# Designing a minibinder for a Geodermatophilaceae Barstar family protein

The target is a Barstar family protein from a Geodermatophilaceae bacterium.

Target sequence: MSAWLGRPGLFHVGAAASVRALALESETSGSAVYLVSSVGSKQELLDTLAEQLHFPLWAARNWDAAADLLADLSWLPPGPVTLLWAEPEVLADADAAAHRMAVEVLTYAARVIRSRVLTVLLVHRGPH

Starting binder: SNVFDFNSGKLDMDLAKKYYLEAKAQGLESAEELAEYIAEKILEEMGIGNLENEEEKAIAELLYDIVLDFVEYAQAGKLEDFKRYYRQ

The predicted pose of the binder on its target:
Amino acid sequence: MSAWLGRPGLFHVGAAASVRALALESETSGSAVYLVSSVGSKQELLDTLAEQLHFPLWAARNWDAAADLLADLSWLPPGPVTLLWAEPEVLADADAAAHRMAVEVLTYAARVIRSRVLTVLLVHRGPH
Amino acid sequence: SNVFDFNSGKLDMDLAKKYYLEAKAQGLESAEELAEYIAEKILEEMGIGNLENEEEKAIAELLYDIVLDFVEYAQAGKLEDFKRYYRQ
Repeated sequence: MSAWLGRPGLFHVGAAASVRALALESETSGSAVYLVSSVGSKQELLDTLAEQLHFPLWAARNWDAAADLLADLSWLPPGPVTLLWAEPEVLADADAAAHRMAVEVLTYAARVIRSRVLTVLLVHRGPH
Repeated sequence: SNVFDFNSGKLDMDLAKKYYLEAKAQGLESAEELAEYIAEKILEEMGIGNLENEEEKAIAELLYDIVLDFVEYAQAGKLEDFKRYYRQ
């Protein structure tokens, strides 16, 4: 059983784990699973978060709005949420500042949300 | 002192590098052997010796996972990438 299961926070998972296997493990434990694929820009990340997590249509696409919405998630079905972000290195290489802000926002949201457990998994590709 | 932050996955990178060099000096070569040595040393620094409860076991598992990644990046000569990707 993986140590991040059921824990609030942002966790780093190495290349040996597949996104599919992590999603199955999370779902089997009772968590709803949402996927952010590899993204190459701040705008693509914010749009993907809004689409995958079903942000309200009026939601502004900026870091402040994303932080508030990620710390809320009250429009989603009840229960634990697991957010998988595949290949975060793509953004880190394309826009280091956006990558840093995304990790900070996600870490903050997972720490402060009160309505549920939010677990964020960064699924790394490895050094090759 | 907080040599490993369980909630963020942050390592004391200087300490991890020190134990990496110690492990290499003892002739350990595989990523798994190196990671096991480094993680065990870091657990000792945290005062966690016996893994007596579920919290300690979870800390040790998360520590080993990130230390293994650290070792793989170190062996590839890419520790600056590790720092950036893992927000160290």

All structures and binding effects here come from computation, so don't read them as experimental results.

## The binder's tail and helices

The first candidate puts proline in place of binder Arg87, a tail residue lying against the target's His99, Arg100 and Val103. Given this mutation, the binder is predicted to bind better, so it becomes the incumbent. Pro87 rests on target His12, which binder Tyr86 releases, and the binder's third helix gains contacts with target Ala3 and Gly14. Removing a positive charge beside the target's Arg100 plausibly relieves repulsion.

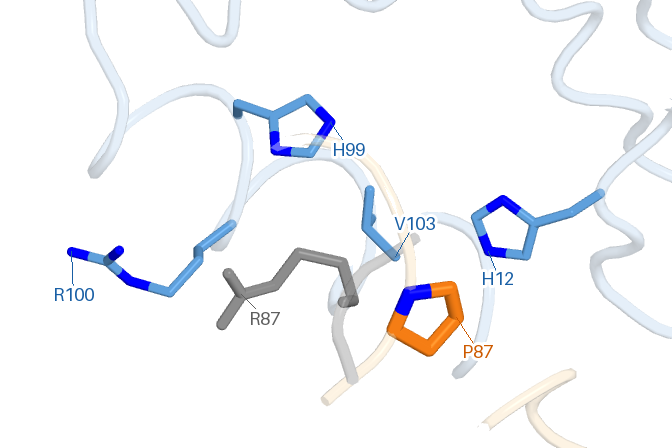
Proline in place of Arg87 near target His12, His99, Arg100 and Val103, with the old side chain gray, the new one orange and target residues blue. Throughout, dashed lines are the polar contacts of just the one model drawn; the text counts only contacts that most of the models share.

Next come glutamine in place of binder Glu54, isoleucine in place of Lys78 and glycine in place of Tyr86. The originals respectively graze target Arg7, hydrogen-bond to the Pro127 backbone and pack on His124. Predicted binding afterward is far worse than the incumbent's. No reliable pose emerges; losing the tyrosine ring may matter, but the mutations can't be separated.

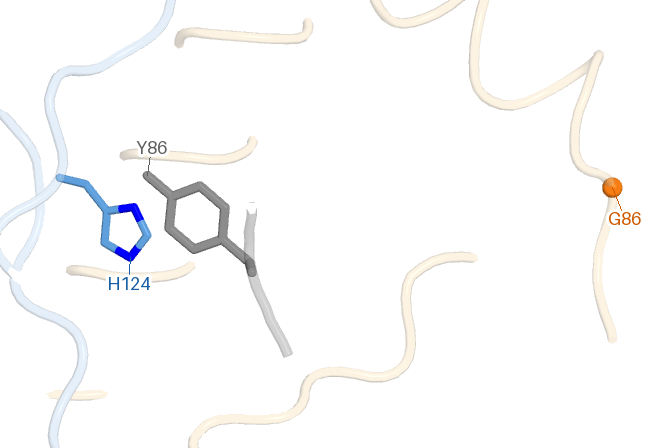
Glycine in place of Tyr86 near target His124, overlaid on the earlier pose.

Now take glutamate in place of binder Lys17, leucine in place of Ile66 and tyrosine in place of Lys83. Only Ile66 has a steady target contact, with His12. The resulting complex is predicted to be tighter, and all three mutations carry forward. Leu66 only brushes His12 and the other two make no lasting contact, but binder Asn7 now pairs backbones with target Leu10, and binder Leu62 reaches target Trp4. Better seating may explain the gain, though no single mutation can claim it.

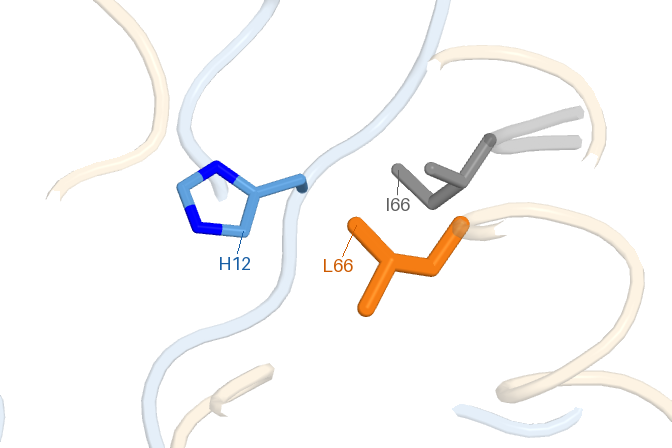
Leucine in place of Ile66 beside target His12.

## Around the target's Asp93 and Pro127

This candidate has aspartate in place of binder Tyr85, which packs on target Glu89, Ala92 and Asp93 and hydrogen-bonds to Asp93. Per the model, binding moves sharply downward. Asp85 sits near the like charge of target Glu89, the pose shifts, and the backbone pairing with target Leu10 breaks. Lost ring packing and added repulsion probably both contribute.

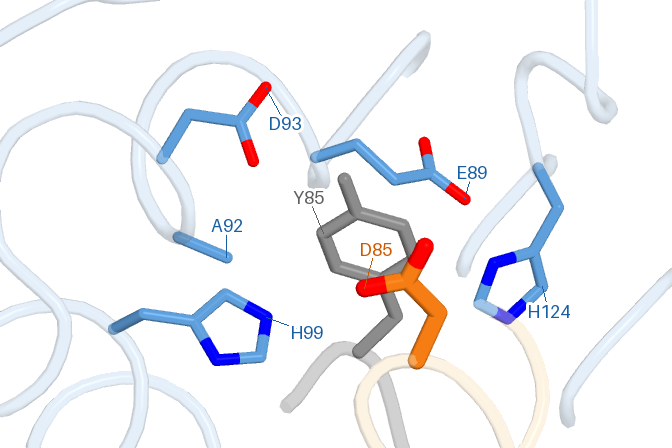
Aspartate in place of Tyr85 among target Glu89, Ala92, Asp93, His99 and His124.

Try tyrosine in place of binder Phe6, phenylalanine in place of Glu72 and leucine in place of Ala76. Phe6 leans on target Arg7, while the other two skim Pro127, with Ala76 also near His128. Basically, the trio pushes predicted binding downward. Leu76 packs on target Pro127, but Tyr6 barely meets target Arg7, and binder Lys78 moves its hydrogen bond from the target's Pro127 to His128. The added bulk may disturb more than it contributes.

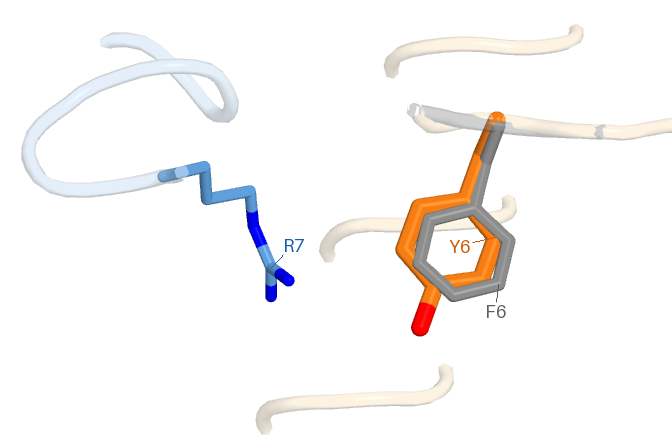
Tyrosine in place of Phe6 near target Arg7.

Leucine in place of binder Ala76, at the edge of target Pro127, now comes with asparagine in place of Tyr85, the ring on the target's Glu89 patch. Set against the incumbent, this variant's computed binding is far inferior. Leu76 packs on target Pro127 again, but Asn85 keeps only Glu89 and the pose shifts. Asparagine is neutral, which hints that charge isn't the whole problem at position 85.

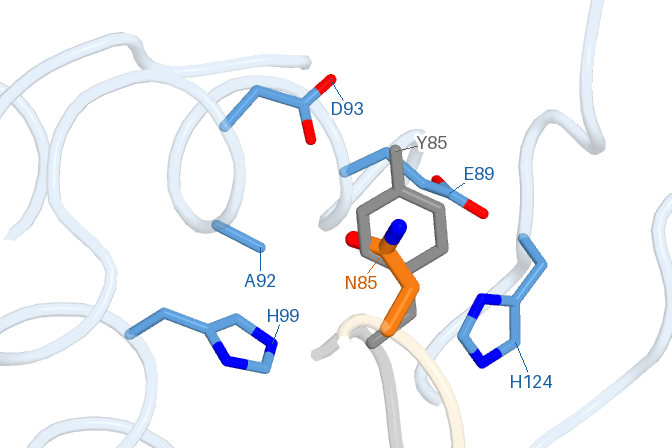
Asparagine in place of Tyr85 among target Glu89, Ala92, Asp93, His99 and His124.

Another candidate combines arginine in place of binder Glu61, phenylalanine in place of Leu62 and methionine in place of Tyr85. On the target, Glu61 touches Ala3, Leu62 covers Ala3, Trp4 and Phe11, and Tyr85 spans Glu89, Ala92 and Asp93. With these mutations, the binder is expected to bind far worse. Phe62 adds target His12, but Arg61 only grazes Met1, Met85 misses Asp93, and the Leu10 pairing goes. A flexible hydrophobic chain may be a poor substitute for the ring, though the other mutations cloud that reading.

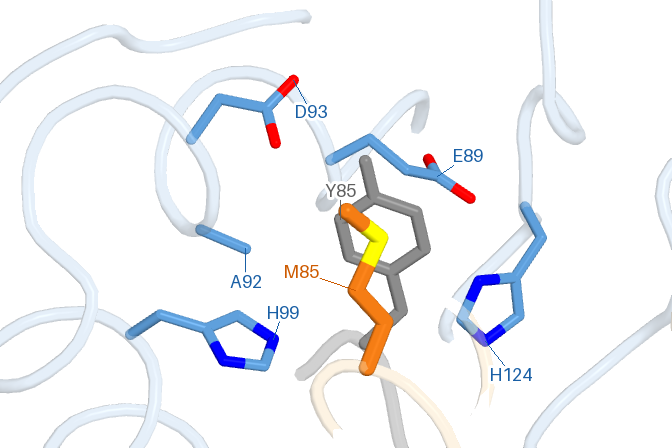
Methionine in place of Tyr85 among target Glu89, Ala92, Asp93, His99 and His124.

Then there's aspartate in place of binder Glu61, glutamate in place of Ala76 and arginine in place of Tyr86. Glu61 rests on target Ala3, Ala76 skims Pro127 and His128, and Tyr86 now lies against both His12 and His124. Modelled binding afterward is much worse than the incumbent's. Arg86 keeps both target histidines and Glu76 packs on Pro127 and His128, but Asp61 loses contact. Binder Leu62 also leaves target Trp4 and Phe11 and the Leu10 pairing breaks, so weaker anchoring there may be the cost.

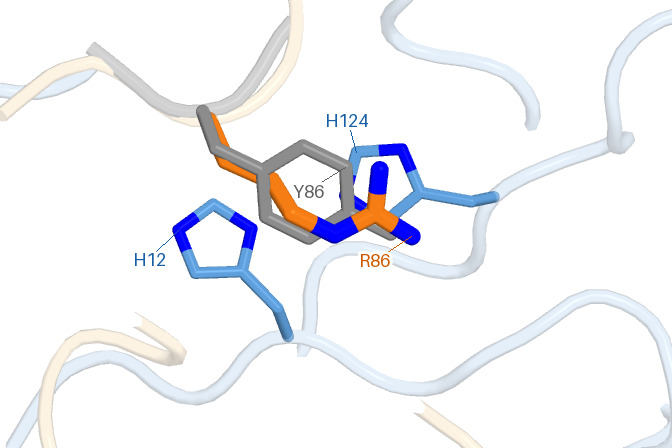
Arginine in place of Tyr86 beside target His12 and His124.

## Charged contacts at the rim

Consider aspartate in place of binder Phe6, which packs on target Arg7, plus methionine in place of Lys78, which hydrogen-bonds to the target's Pro127 backbone. This complex is predicted to be no different in strength, so the incumbent stays. Asp6 forms a salt bridge with Arg7, and Met78 packs on Pro127. Each site may simply be trading one modest interaction for another.

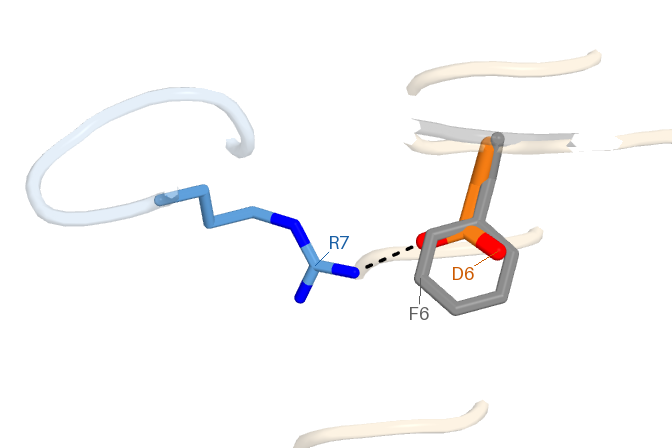
Aspartate in place of Phe6 beside target Arg7.

The next candidate has only lysine in place of binder Arg84, which rests on target Ala92. Per the model, binding moves neither up nor down, and the mutation isn't kept. Lys84 retains that packing and adds a salt bridge to target Asp93. Surface ion pairs often yield little, since both charges already interact well with water.

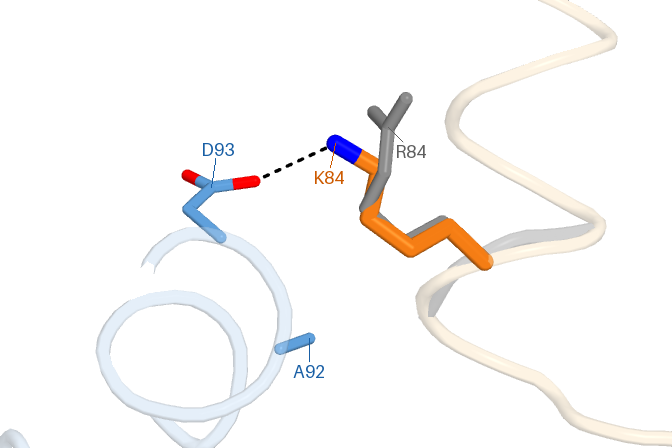
Lysine in place of Arg84 beside target Ala92 and Asp93.

## The binder's N-terminal loop and third helix

Here we have phenylalanine in place of binder Ser8 and asparagine in place of Asp69. Ser8 lightly touches target Leu10, His12, Thr107 and Arg111, and Asp69 brushes Gly14. Basically, the pair pushes expected binding downward. Phe8 packs on target Gly9, Thr107 and Arg111, while Asn69 still only brushes Gly14. The contacts don't explain the decline.

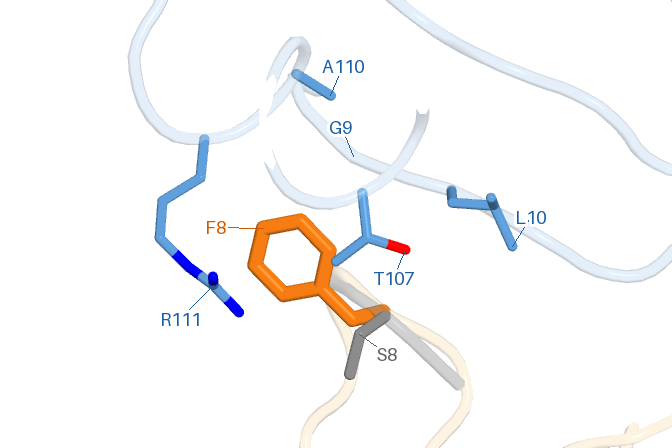
Phenylalanine in place of Ser8 near target Gly9, Leu10, Thr107, Ala110 and Arg111.

Tryptophan in place of binder Ser8, near target Leu10 and Thr107, is paired with serine in place of Tyr86, which covers target His12 and His124. Compared with the incumbent, the variant's predicted binding is far inferior. The model finds no convincing pose. Crowding by the indole or loss of the tyrosine ring could be responsible.

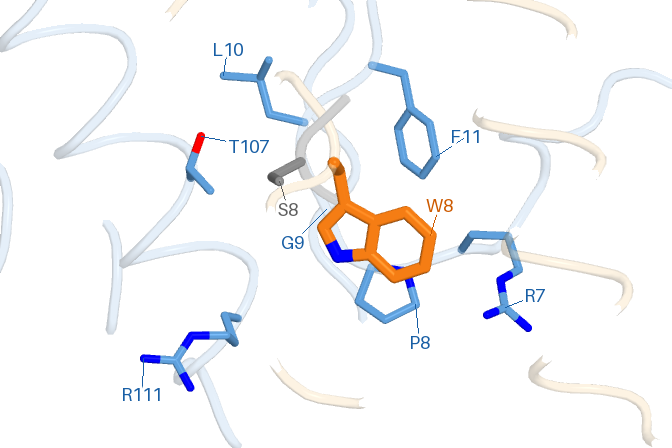
Tryptophan in place of Ser8, overlaid on the earlier pose, near target Arg7, Pro8, Gly9, Leu10, Phe11, Thr107 and Arg111.

What about just methionine in place of binder Ser8, with its light touch on target Leu10, His12, Thr107 and Arg111? The binder is predicted to bind far worse. Met8 packs on target Thr107, so this one mutation hurts despite making contact. The loop may need a small polar residue beside Asn7, though size alone can't explain it, since the phenylalanine candidate suffers less.

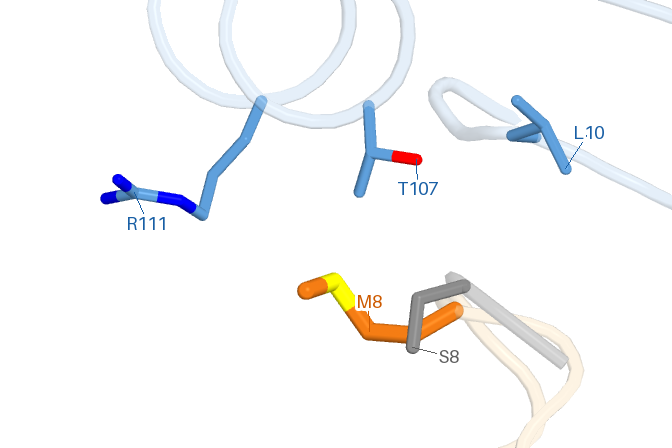
Methionine in place of Ser8 near target Leu10, Thr107 and Arg111.

Another single mutation is serine in place of binder Asp69, which just reaches target Gly14. Predicted binding afterward is on par with the incumbent's, and the incumbent stands. Ser69 makes no steady contact, suggesting the aspartate contributes little.

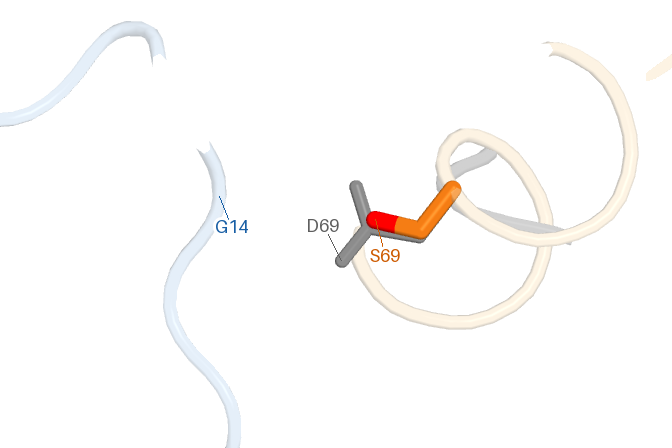
Serine in place of Asp69 near target Gly14.

## Around the target's Arg7 and Ala92

Now try tyrosine in place of binder Phe6, glutamine in place of Glu55 and alanine in place of Arg84. Phe6 packs on target Arg7, Glu55 forms a salt bridge with it, and Arg84 lies on Ala92. The complex is expected to be looser than with the incumbent. Tyr6 merely grazes target Phe11, Gln55 grazes Arg7, and Ala84 grazes His99. All three original contacts weaken or vanish, so any could matter.

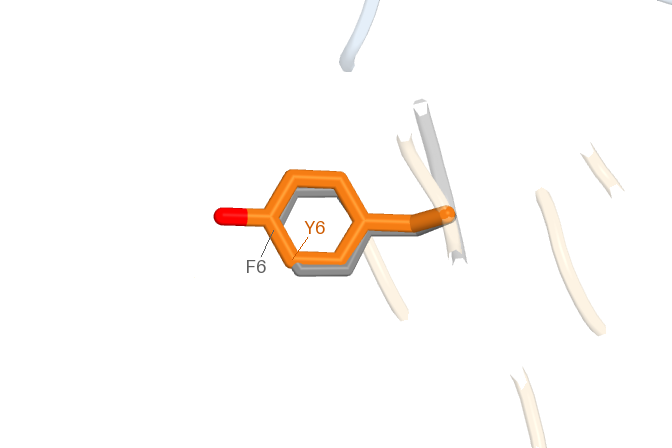
Tyrosine in place of Phe6, with the old binder overlaid on the new pose and no target residue close enough to draw.

This candidate joins proline in place of binder Phe6, on target Arg7, with lysine in place of Arg84, on target Ala92. Per the model, binding moves upward, and both mutations enter the incumbent. Lys84 again bridges to target Asp93. Pro6 only skims target Arg7 and Phe11, but binder Asn7 now hydrogen-bonds to Arg7 and binder Leu62 packs on it. Since the lysine alone makes no difference, the proline or the combination seems responsible, perhaps by stiffening the loop in a useful shape.

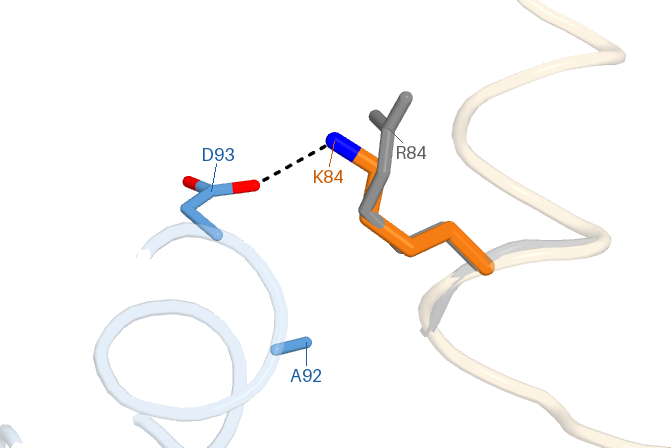
Lysine in place of Arg84 beside target Ala92 and Asp93.

Next are valine in place of binder Ser8, arginine in place of Glu55 and histidine in place of Lys78. The originals respectively skim target Leu10, His12 and Thr107, bridge to Arg7, and hydrogen-bond to the Pro127 backbone. Basically, these push computed binding steeply downward. Arg55 hydrogen-bonds to the target's Ala3 backbone but sits near the like charge of Arg7, Val8 just brushes Leu10, and His78 loses contact. The pose shifts and binder Asn7 loses its hydrogen bonds. Charge reversal is a reasonable suspect, as is replacing Ser8.

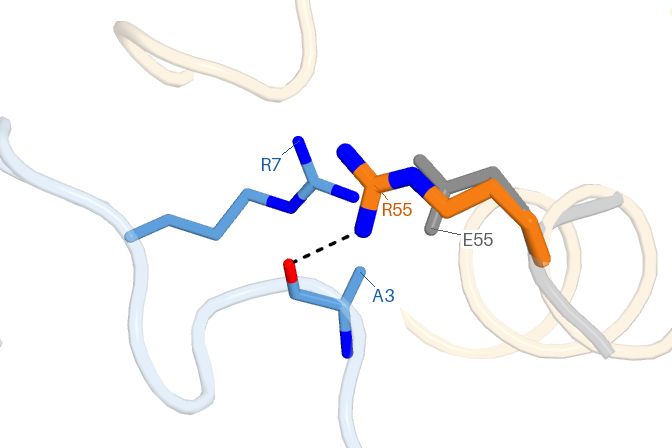
Arginine in place of Glu55 near target Ala3 and Arg7, with the old binder overlaid on the new pose.

Take aspartate in place of binder Glu61, which touches target Ala3, and phenylalanine in place of Tyr85, which packs on target Glu89, Ala92 and Asp93 and hydrogen-bonds to the last. Against the incumbent, the variant's modelled binding is indistinguishable, so neither mutation is kept. Asp61 barely reaches Ala3, while Phe85 preserves the packing without the hydrogen bond. Given how aspartate, asparagine and methionine fare at position 85, the ring appears to matter more than the hydroxyl.

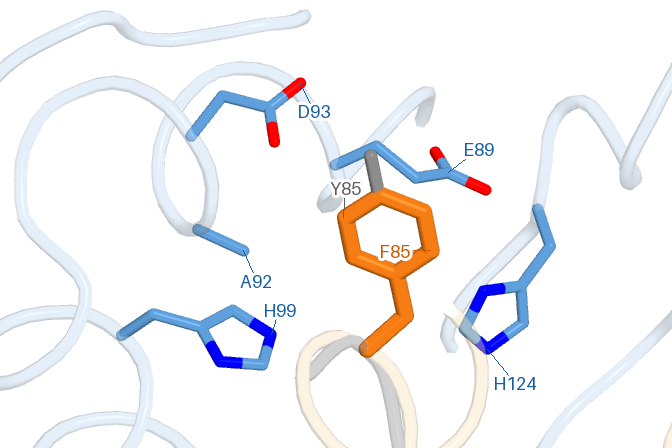
Phenylalanine in place of Tyr85 among target Glu89, Ala92, Asp93, His99 and His124.

Then come leucine in place of binder Asn7, tyrosine in place of Leu62 and serine in place of Tyr86. Asn7 hydrogen-bonds to target Arg7 and Leu10, Leu62 nestles against Ala3, Trp4, Arg7 and Phe11, and Tyr86 covers His12 and His124. Given all three, the binder is predicted to bind far worse. No dependable pose results, probably because several anchors change at once.

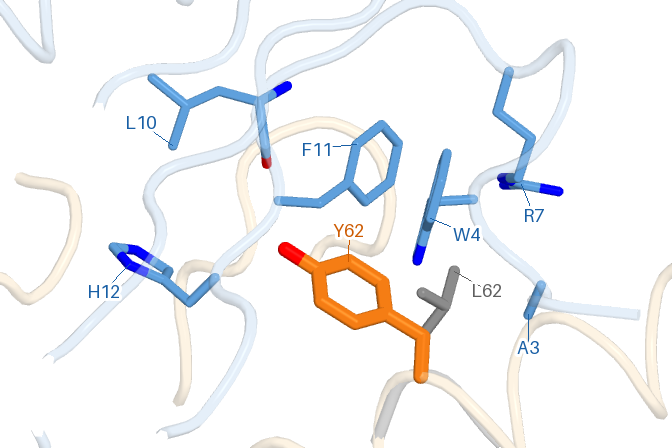
Tyrosine in place of Leu62, overlaid on the earlier pose, near target Ala3, Trp4, Arg7, Leu10, Phe11 and His12.

## What the target wants from a binder

The best design overall carries Pro6, Glu17, Leu66, Tyr83, Lys84 and Pro87. It is predicted to bind far better than the starting binder, with a confidently modelled interface.

Final binder: SNVFDPNSGKLDMDLAEKYYLEAKAQGLESAEELAEYIAEKILEEMGIGNLENEEEKAIAELLYDLVLDFVEYAQAGKLEDFYKYYPQ

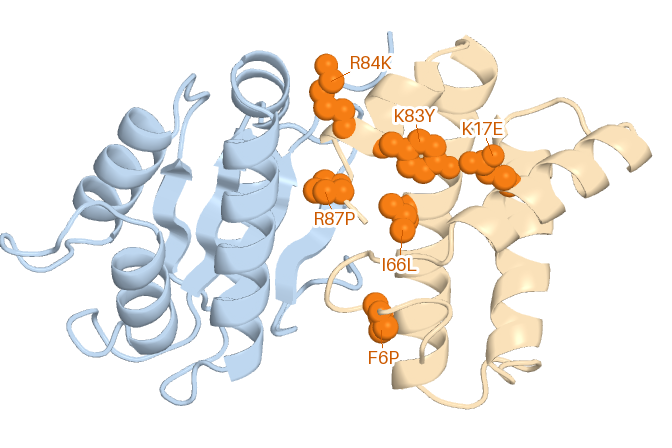
The final complex, with the target pale blue, the binder pale orange and side chains that differ from the start as orange spheres.

The predictions favor an aromatic ring at binder position 85, tyrosine or phenylalanine, against target Glu89, Ala92 and Asp93. They also favor Tyr86 on the target's histidines, though it is never mutated alone. At position 87, proline does better than arginine, and in the final model it rests on target His99, Arg100 and Val103.

Around the target's N-terminus, they favor Pro6 and a small Ser8 flanking binder Asn7, whose backbone pairs with target Leu10. Binder Leu62 supplies hydrophobic packing on target Trp4 and Phe11, and an acidic Glu55 complements target Arg7. Binder Tyr73 and Lys78 contact target Pro127, and Lys84 pairs with target Asp93, but positions 69, 78 and 84 look more forgiving.

The predictions argue against stripping the rings from binder positions 85 and 86, putting hydrophobic bulk at position 8, or placing like charges beside the target's Arg7, Glu89 or Arg100.